# A minibinder against a DUF2845 domain-containing protein

The target is a DUF2845 domain-containing protein from Pseudomonadaceae.

Target sequence: MNPITYCLAGMMLLMLAAGAQAATMRCDSGLISTGDTILVVMEKCGEPASRQVNHPEVDTAGQTVQGAVMVEHWLYGPTHGMSYHLRFIDGRLVQIRSQR

Starting binder sequence: DNSYMKEILEILQEVAENYAENGKLSEEAKEDTIFLVEMLTDMLEEDDDLSEEHREEYAYLLKEFKKFLA

In silico complex, binder last:
């Protein structure tokens, strides 16, 4: 078996072009989309009006439980009657919800 | 108790509820579904540290989300 598997990884990136769509939100400094990191969202959208961080679960010894993740919920707005809820899992934006 | 399975399952429940209420996915629920199908596919293909148990969980979630895109 040839170790040309990195070509297959490159082909997987090309498969993303097959009409994949991600949720987007316009901010003052550009568009954000699901998949973006917290840093990118903060840079483009600035501080949220509300930020709630649910830290990974820890056991009684103070160690992170296996498989535990950090979850963040950010609120932007209301602006012109529109608010946006963002959910991050381990620093990646996975959900954008608009609300009037 | 925050895990990938729990968080993604919560989103699946939101999508299913949205579908049940409206008879179709809202644009936002559709976008969530498309993104998570791509993310779960990538995790199953590229994450060498993924346990067999987690692979089965993510494969189940991927299958469920794909039902909404059929």
């Amino acid at each position: 078996m040839n170790p040309i598997t990195y070509c297959l990884a490159g082909m997987m990136l090309l498969m993303l072009a097959a009409g994949a769509q991600a949720a987007t939100m316009r901010c003052d400094s550009g568009l954000i989309s699901t998949g973006d990191t917290i840093l990118v969202v903060m840079e483009k959208c600035g501080e949220p009006a509300s930020r709630q961080v649910n830290h990974p679960e820890v056991d009684t010894a103070g160690q992170t439980v296996q498989g535990a993740v950090m979850v963040e919920h950010w609120l932007y707005g209301p602006t012109h009657g529109m608010s946006y809820h963002l959910r991050f899992i381990d620093g990646r934006l996975v959900q954008i919800r608009s609300q009037r | 108790d925050n895990s990938y399975m729990k968080e993604i399952l919560e989103i699946l429940q939101e999508v299913a509820e949205n579908y049940a209420e409206n008879g179709k996915l809202s644009e936002e629920a559709k976008e969530d579904t498309i993104f998570l199908v791509e993310m779960l596919t990538d995790m199953l293909e590229e994450d060498d540290d993924l346990s067999e148990e987690h692979r089965e969980e993510y494969a189940y979630l991927l299958k469920e989300f794909k039902k909404f895109l059929a």

Every structure and outcome here reflects how a predictive model sees the interface, and none comes from a laboratory measurement.

## The helices opposite target V94, Q95 and R97

The first variant is L36->M. Binder L36 sits in helix 2 and has no consistent contact with the target. Computed binding stays about the same. The methionine only grazes target V94, so exchanging one hydrophobic side chain for another seems to matter little here. The starting design remains the running best.

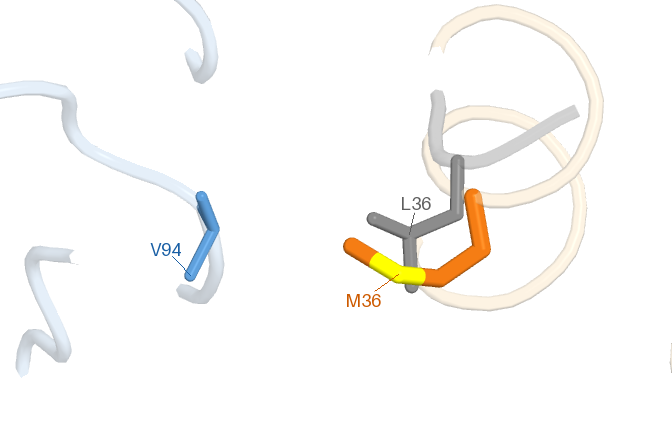
L36->M beside target V94, with the old side chain in gray, the new one in orange and the target in blue. These views use one predicted model apiece and draw its polar contacts as dashes; the description keeps to bonds found in a majority of the models.

S3->V + E14->Q changes helix 1 in two places. Binder S3 lightly brushes target G67 and V69, while E14 forms a salt bridge with target R87 and a hydrogen bond with target Q95. The modelled interaction gets weaker, and neither mutation is kept. The variant has no reliable placement from which to read new contacts. Glutamine can still hydrogen bond but lacks the charge for a salt bridge, a plausible cause that cannot be separated from the effect of the valine.

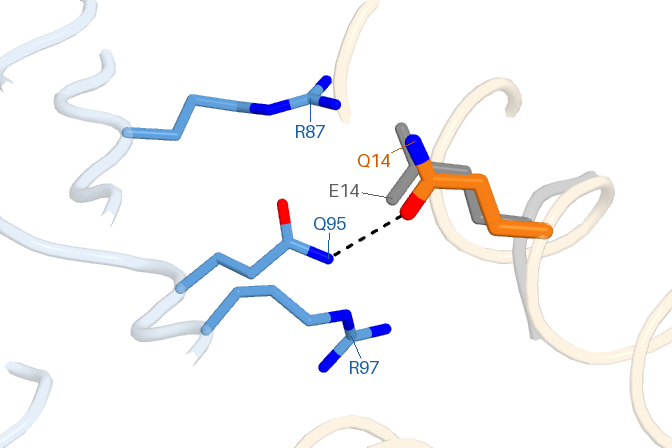
E14->Q with target R87, Q95 and R97.

Further along helix 1, N18->D puts a negative charge on a binder position with no regular partner on the target. The predicted effect is positive, and this variant becomes the running best. D18 has no regular partner either, although binder D32 now packs against target Q95. An extra acid may suit a surface that carries target R87 and R97, but the direct contacts do not explain the gain.

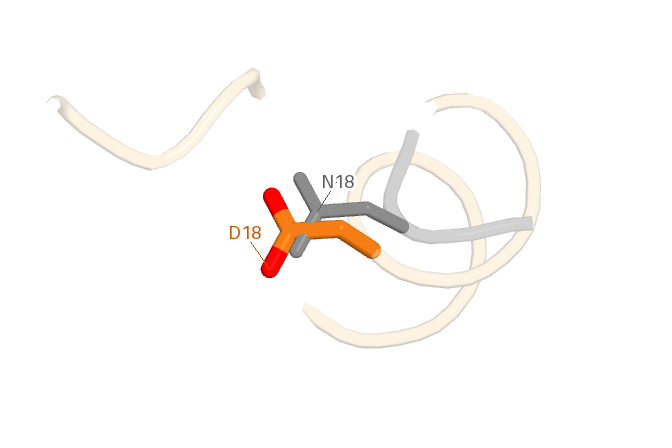
N18->D, with no target residue near enough to be drawn.

F35->S replaces an aromatic ring in helix 2 that rests on target T34, G35 and V94. Computed binding goes down sharply, so F35 stays. The model can no longer place the binder with confidence. Phenylalanine offers a broad nonpolar face that can cover both a glycine backbone and a valine side chain, and serine is probably too small and polar to do that job.

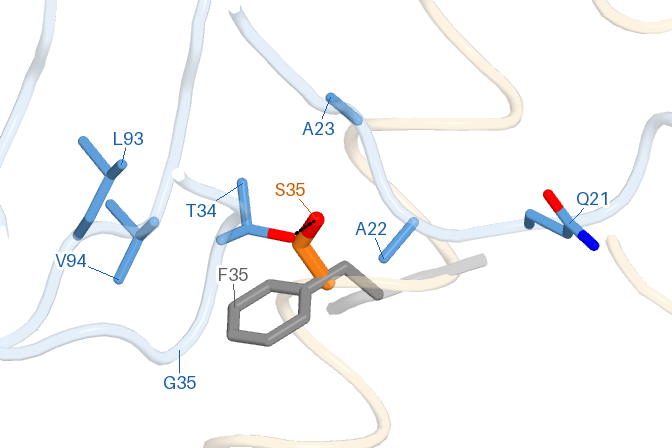
F35->S among target residues including T34, G35 and V94.

In V15->Y, the residue replaced is a helix 1 valine that only just reaches target R97. By the model, the variant is about as likely to bind as the running best, and it is not carried forward. The tyrosine hydrogen bonds to target Q95, binder I11 packs against that same glutamine, and binder E14 and D18 gain salt bridges to target R97. Meanwhile, binder D32 loses its hydrogen bond to Q95 and its salt bridge to R97. The two target side chains appear to trade partners for little net benefit.

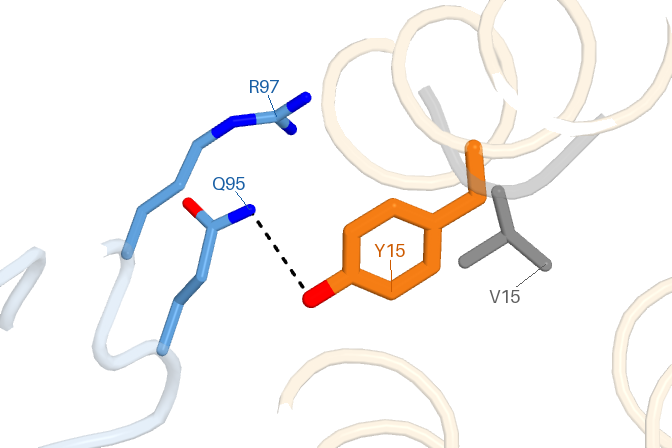
V15->Y next to target Q95 and R97.

## Helix 1 and its flanking loops

S3->L + E7->Y places two larger side chains early in helix 1. Binder S3 skims target G67 and V69. Binder E7 lies against target V71 and I89, and holds target R87 through both a salt bridge and a backbone hydrogen bond. The modelled interface deteriorates badly, and the pair is set aside. No dependable binding geometry emerges. Losing the charge at position 7 is a reasonable explanation, although the leucine may contribute.

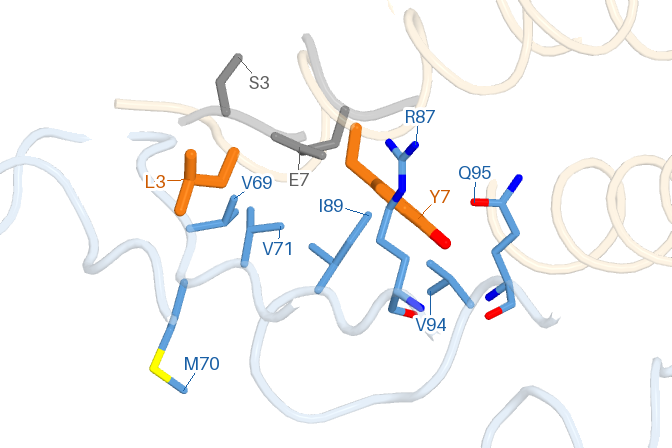
S3->L + E7->Y laid onto the earlier design's pose, near target V69, V71, R87 and I89.

The next variant is E14->D + K24->E. Binder E14 links target R87 and Q95, whereas K24, in the loop after helix 1, makes no lasting target contact. The predicted effect is strongly negative, leaving the running best unchanged. The binder's position becomes uncertain. Aspartate keeps the charge of glutamate but is one methylene shorter, so it may fail to reach both partners. The charge reversal in the loop could also be responsible.

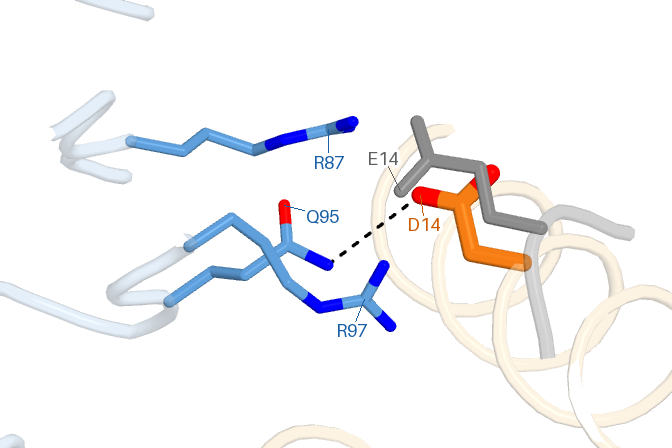
E14->D with target R87, Q95 and R97.

N2->D alters the binder's N-terminal loop. N2 hydrogen bonds to the backbone of target H55, pairs its own backbone with that of target V69, and packs against target V69 and V71. The variant is far less likely to bind, by the model, and N2 is retained. No trustworthy arrangement of the complex is found. Asparagine and aspartate have nearly the same shape, but only the amide side chain can donate a hydrogen bond. The loss may come from removing that donor or from pressing a charge against the target.

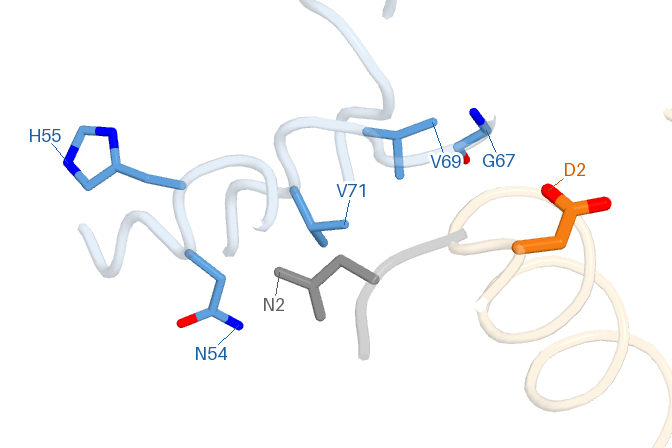
N2->D overlaid on the earlier design's pose, near target H55, V69 and V71.

E7->D shortens the binder glutamate that lies across target V71 and I89 and pairs with target R87. Computed binding goes down steeply, and the mutation is dropped. The model does not settle on a bound position. Because this is a single mutation that preserves the charge, it suggests that an acid alone is not enough. The extra methylene of glutamate probably supplies both nonpolar packing and the reach to the arginine.

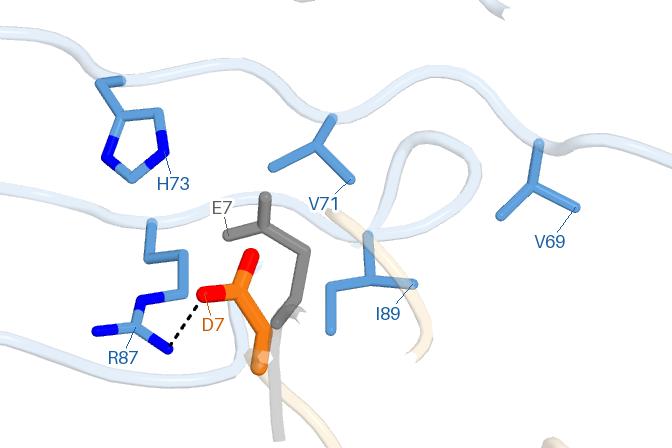
E7->D with target V69, V71, H73, R87 and I89.

## The start of helix 2 and the N-terminal tip

E28->Y changes a helix 2 residue that packs against target R97 and S98 and hydrogen bonds to both the side chain and backbone of S98. The modelled interface improves, and Y28 joins D18 in the running best. The tyrosine packs against target T24, M25, Y84, I96 and S98, and hydrogen bonds to the backbone of T24. Its ring probably fills a partly nonpolar site that glutamate leaves unused.

Other contacts shift as well. Binder I11 gains packing against target Q95, and binder E14 gains a salt bridge to target R97. Binder D32 gives up its hydrogen bond to Q95 and its salt bridge to R97, and bonds to the backbone of target I96 instead.

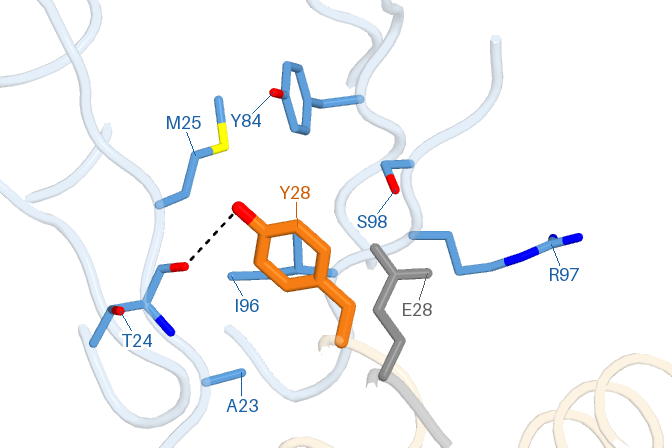
E28->Y among target residues including T24, M25, Y84, I96 and S98.

At the tip of the binder, D1->S replaces an aspartate that lies close to another acid, target E57. Computed binding goes up, and S1 is carried forward. The serine packs against E57. A small neutral side chain probably lets the terminus sit there without the repulsion between two carboxylates.

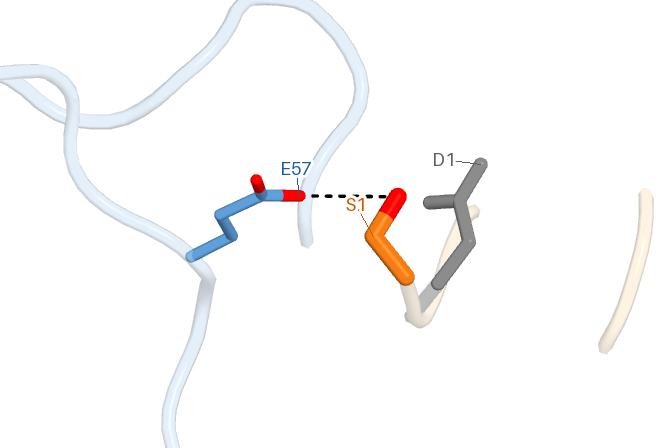
D1->S beside target E57.

Back in helix 2, E31->L swaps out a glutamate that leans on target A22. The predicted effect is roughly neutral, so the running best keeps E31. The leucine rests on target A23 and binder I34 picks up target Q21, but binder Y28 loses its contact with target M25. These small shifts in packing may cancel.

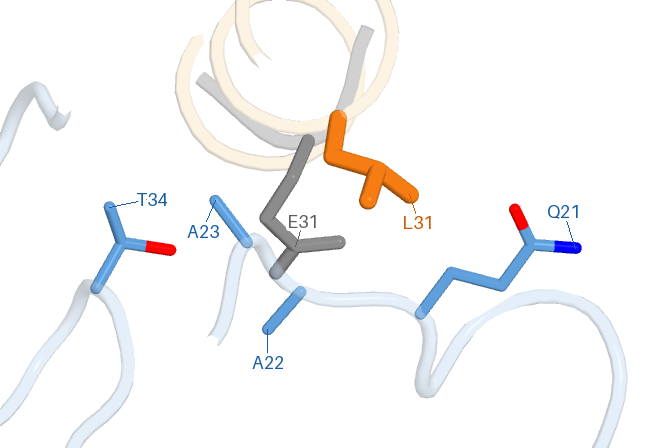
E31->L with target Q21, A22, A23 and T34.

## Around target Q95

E14->S trims a binder residue that now forms salt bridges with target R87 and R97, packs against R97 and hydrogen bonds to target Q95. The modelled interaction gets weaker, and E14 stays. Serine preserves the hydrogen bond to Q95 but engages neither arginine. This single mutation suggests that position 14 benefits from a long, charged side chain, which also fits the earlier paired variants containing glutamine or aspartate.

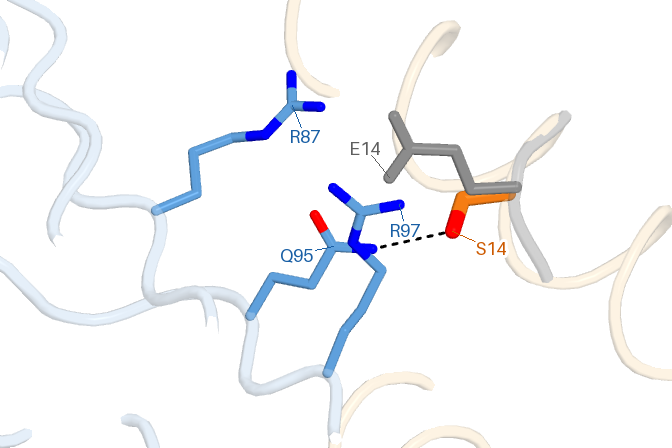
E14->S with target R87, Q95 and R97.

N2->Q + I11->H combines a loop mutation with one in helix 1. In the running best, binder N2 shares a backbone hydrogen bond with target V69, and I11 nestles against target R87, V94 and Q95. By the model, this variant is much less likely to bind, and both mutations are discarded. Its placement is too uncertain to assign contacts. A polar histidine ring may fit poorly where isoleucine packs, or the longer glutamine may disturb the loop; the pair does not distinguish these causes.

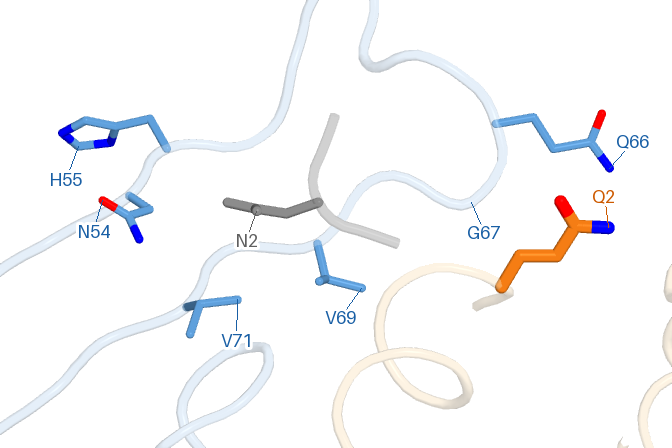
N2->Q superimposed on the earlier design's pose, near target H55, G67, V69 and V71.

D32->H acts on helix 2, where the aspartate packs against target Q95 and hydrogen bonds to the backbone of target I96. The modelled interface deteriorates greatly, so D32 is kept. Histidine touches target Q21, A22, A23 and Q95 and bonds to the backbone of target V94. However, binder Y28 loses its packing against target T24, M25 and Y84. The bulkier residue seems to make its own contacts at the expense of the tyrosine one turn away, which shows why a mutation must be judged together with its neighbours.

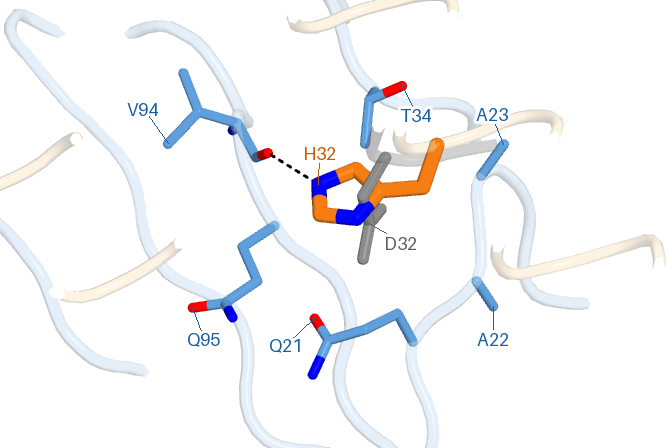
D32->H with the old binder laid onto the new pose, near target Q21, A22, A23, V94 and Q95.

## The N-terminus and the first turns of helix 1

S1->R puts a positive charge where the binder's serine rests against target E57. The predicted effect is large and negative, and S1 remains. A salt bridge might seem likely, but the model gives no reliable complex, so contacts cannot explain the result. With serine ahead of both aspartate and arginine, the position may simply prefer a small, uncharged residue.

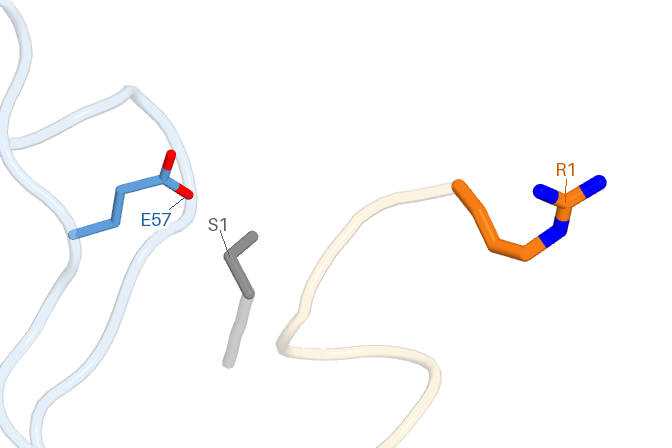
S1->R laid onto the earlier design's pose beside target E57.

E7->W brings a large aromatic side chain to the binder position that packs against target V71 and I89 and forms a salt bridge with target R87. Computed binding goes far down, and the running best stands. The bound geometry is again unresolved. Tryptophan offers ample nonpolar surface, but it lacks the charge and may be too bulky. Together with the tyrosine and aspartate variants, this points to a need for both the length and the charge of glutamate.

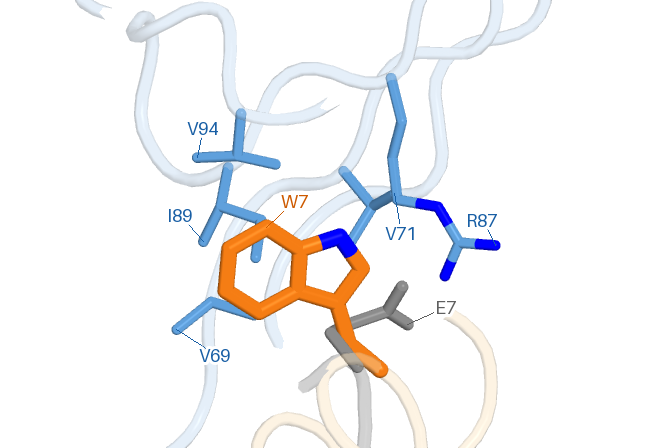
E7->W overlaid on the earlier design's pose, near target V71, R87 and I89.

One turn along the helix, I11->T changes the binder residue seated against target R87, V94 and Q95. The modelled interaction becomes much weaker, and I11 is retained. No convincing placement remains. Threonine is branched like isoleucine but smaller and polar, so it probably covers the valine and the nonpolar stems of the arginine and glutamine less well. A need for hydrophobic packing would also fit the earlier variant containing H11.

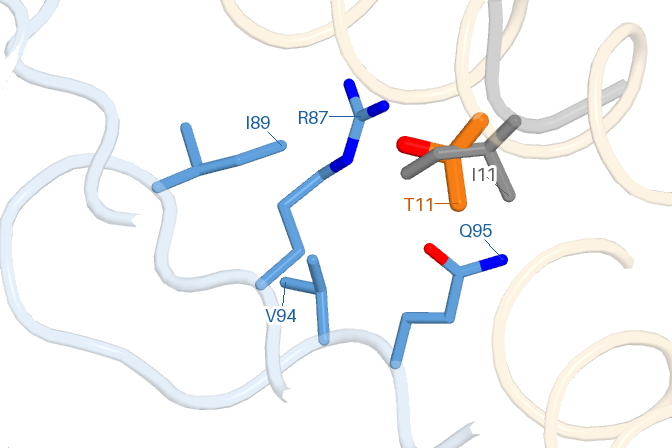
I11->T with target R87, I89, V94 and Q95.

S3->E + Y4->F changes adjacent residues at the start of helix 1. Binder S3 makes only glancing contact with target G67 and V69, and Y4 packs against target V69 and I89. The modelled interaction gets stronger, and both mutations enter the running best. E3 hydrogen bonds to the backbones of target E57 and V69 and packs against target A68, while F4 keeps the ring's packing partners. Both residues form backbone hydrogen bonds with target G67. In helix 3, binder H54 now meets target Q66, although binder N2 loses its backbone bond to V69.

A closer fit to the target's loops probably outweighs the cost of placing E3 near the like charge of target E57. Neither mutation is tested alone, so the credit belongs to the pair.

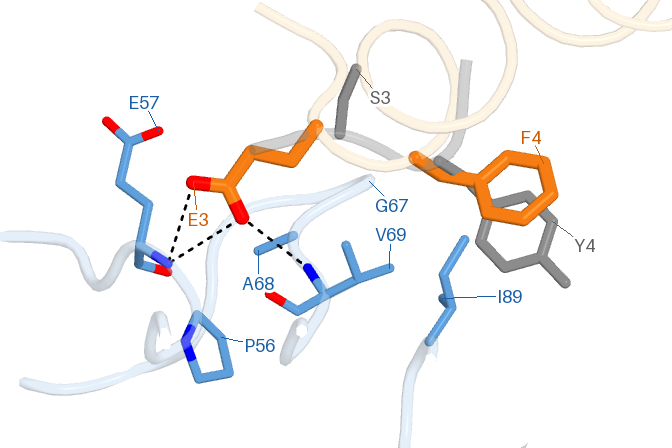
S3->E + Y4->F among target residues including E57, G67, A68, V69 and I89.

## The whole interface

The best design overall carries D1->S + S3->E + Y4->F + N18->D + E28->Y. By the model, it is far more likely to bind than the starting design, and its interface is predicted with confidence.

Final binder sequence: SNEFMKEILEILQEVAEDYAENGKLSEYAKEDTIFLVEMLTDMLEEDDDLSEEHREEYAYLLKEFKKFLA

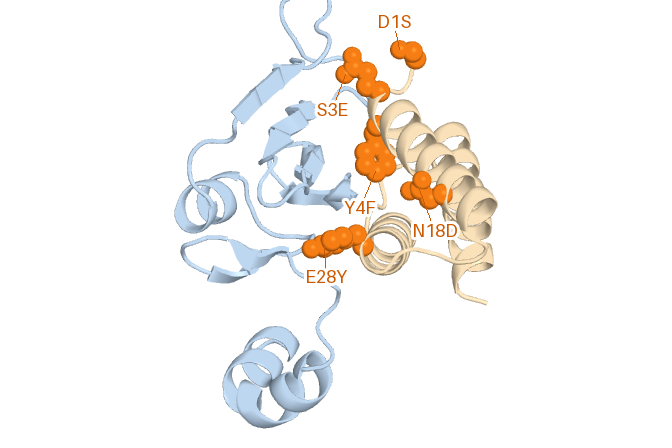
The final complex, with the target in pale blue, the binder in pale orange and the side chains that differ from the start as orange spheres.

The predictions favor a binder whose first helix combines long acidic side chains with hydrophobic packing. Glutamate at position 7 lies across target V71 and I89 and reaches target R87, and glutamate at 14 engages target R87, Q95 and R97. Between them, position 11 favors a nonpolar residue such as isoleucine. On helix 2, the model prefers two aromatic anchors: tyrosine at 28 against target T24, Y84 and I96, and phenylalanine at 35 over target T34, G35 and V94. A compact aspartate at 32 suits the space between them.

Near the binder's N-terminus, the favored choices are a small neutral residue at 1, asparagine at 2, and glutamate and phenylalanine together at 3 and 4. Aspartate at 18 is also preferred, for no clear structural reason, while positions 15, 31 and 36 each tolerate the one substitution tried.

The predictions argue against shortening or neutralizing the binder's glutamates at 7 and 14, and against small polar residues at 11 or 35. They also disfavor aspartate or arginine at 1, aspartate at 2, and histidine at 32, where added bulk appears to unseat the neighbouring tyrosine.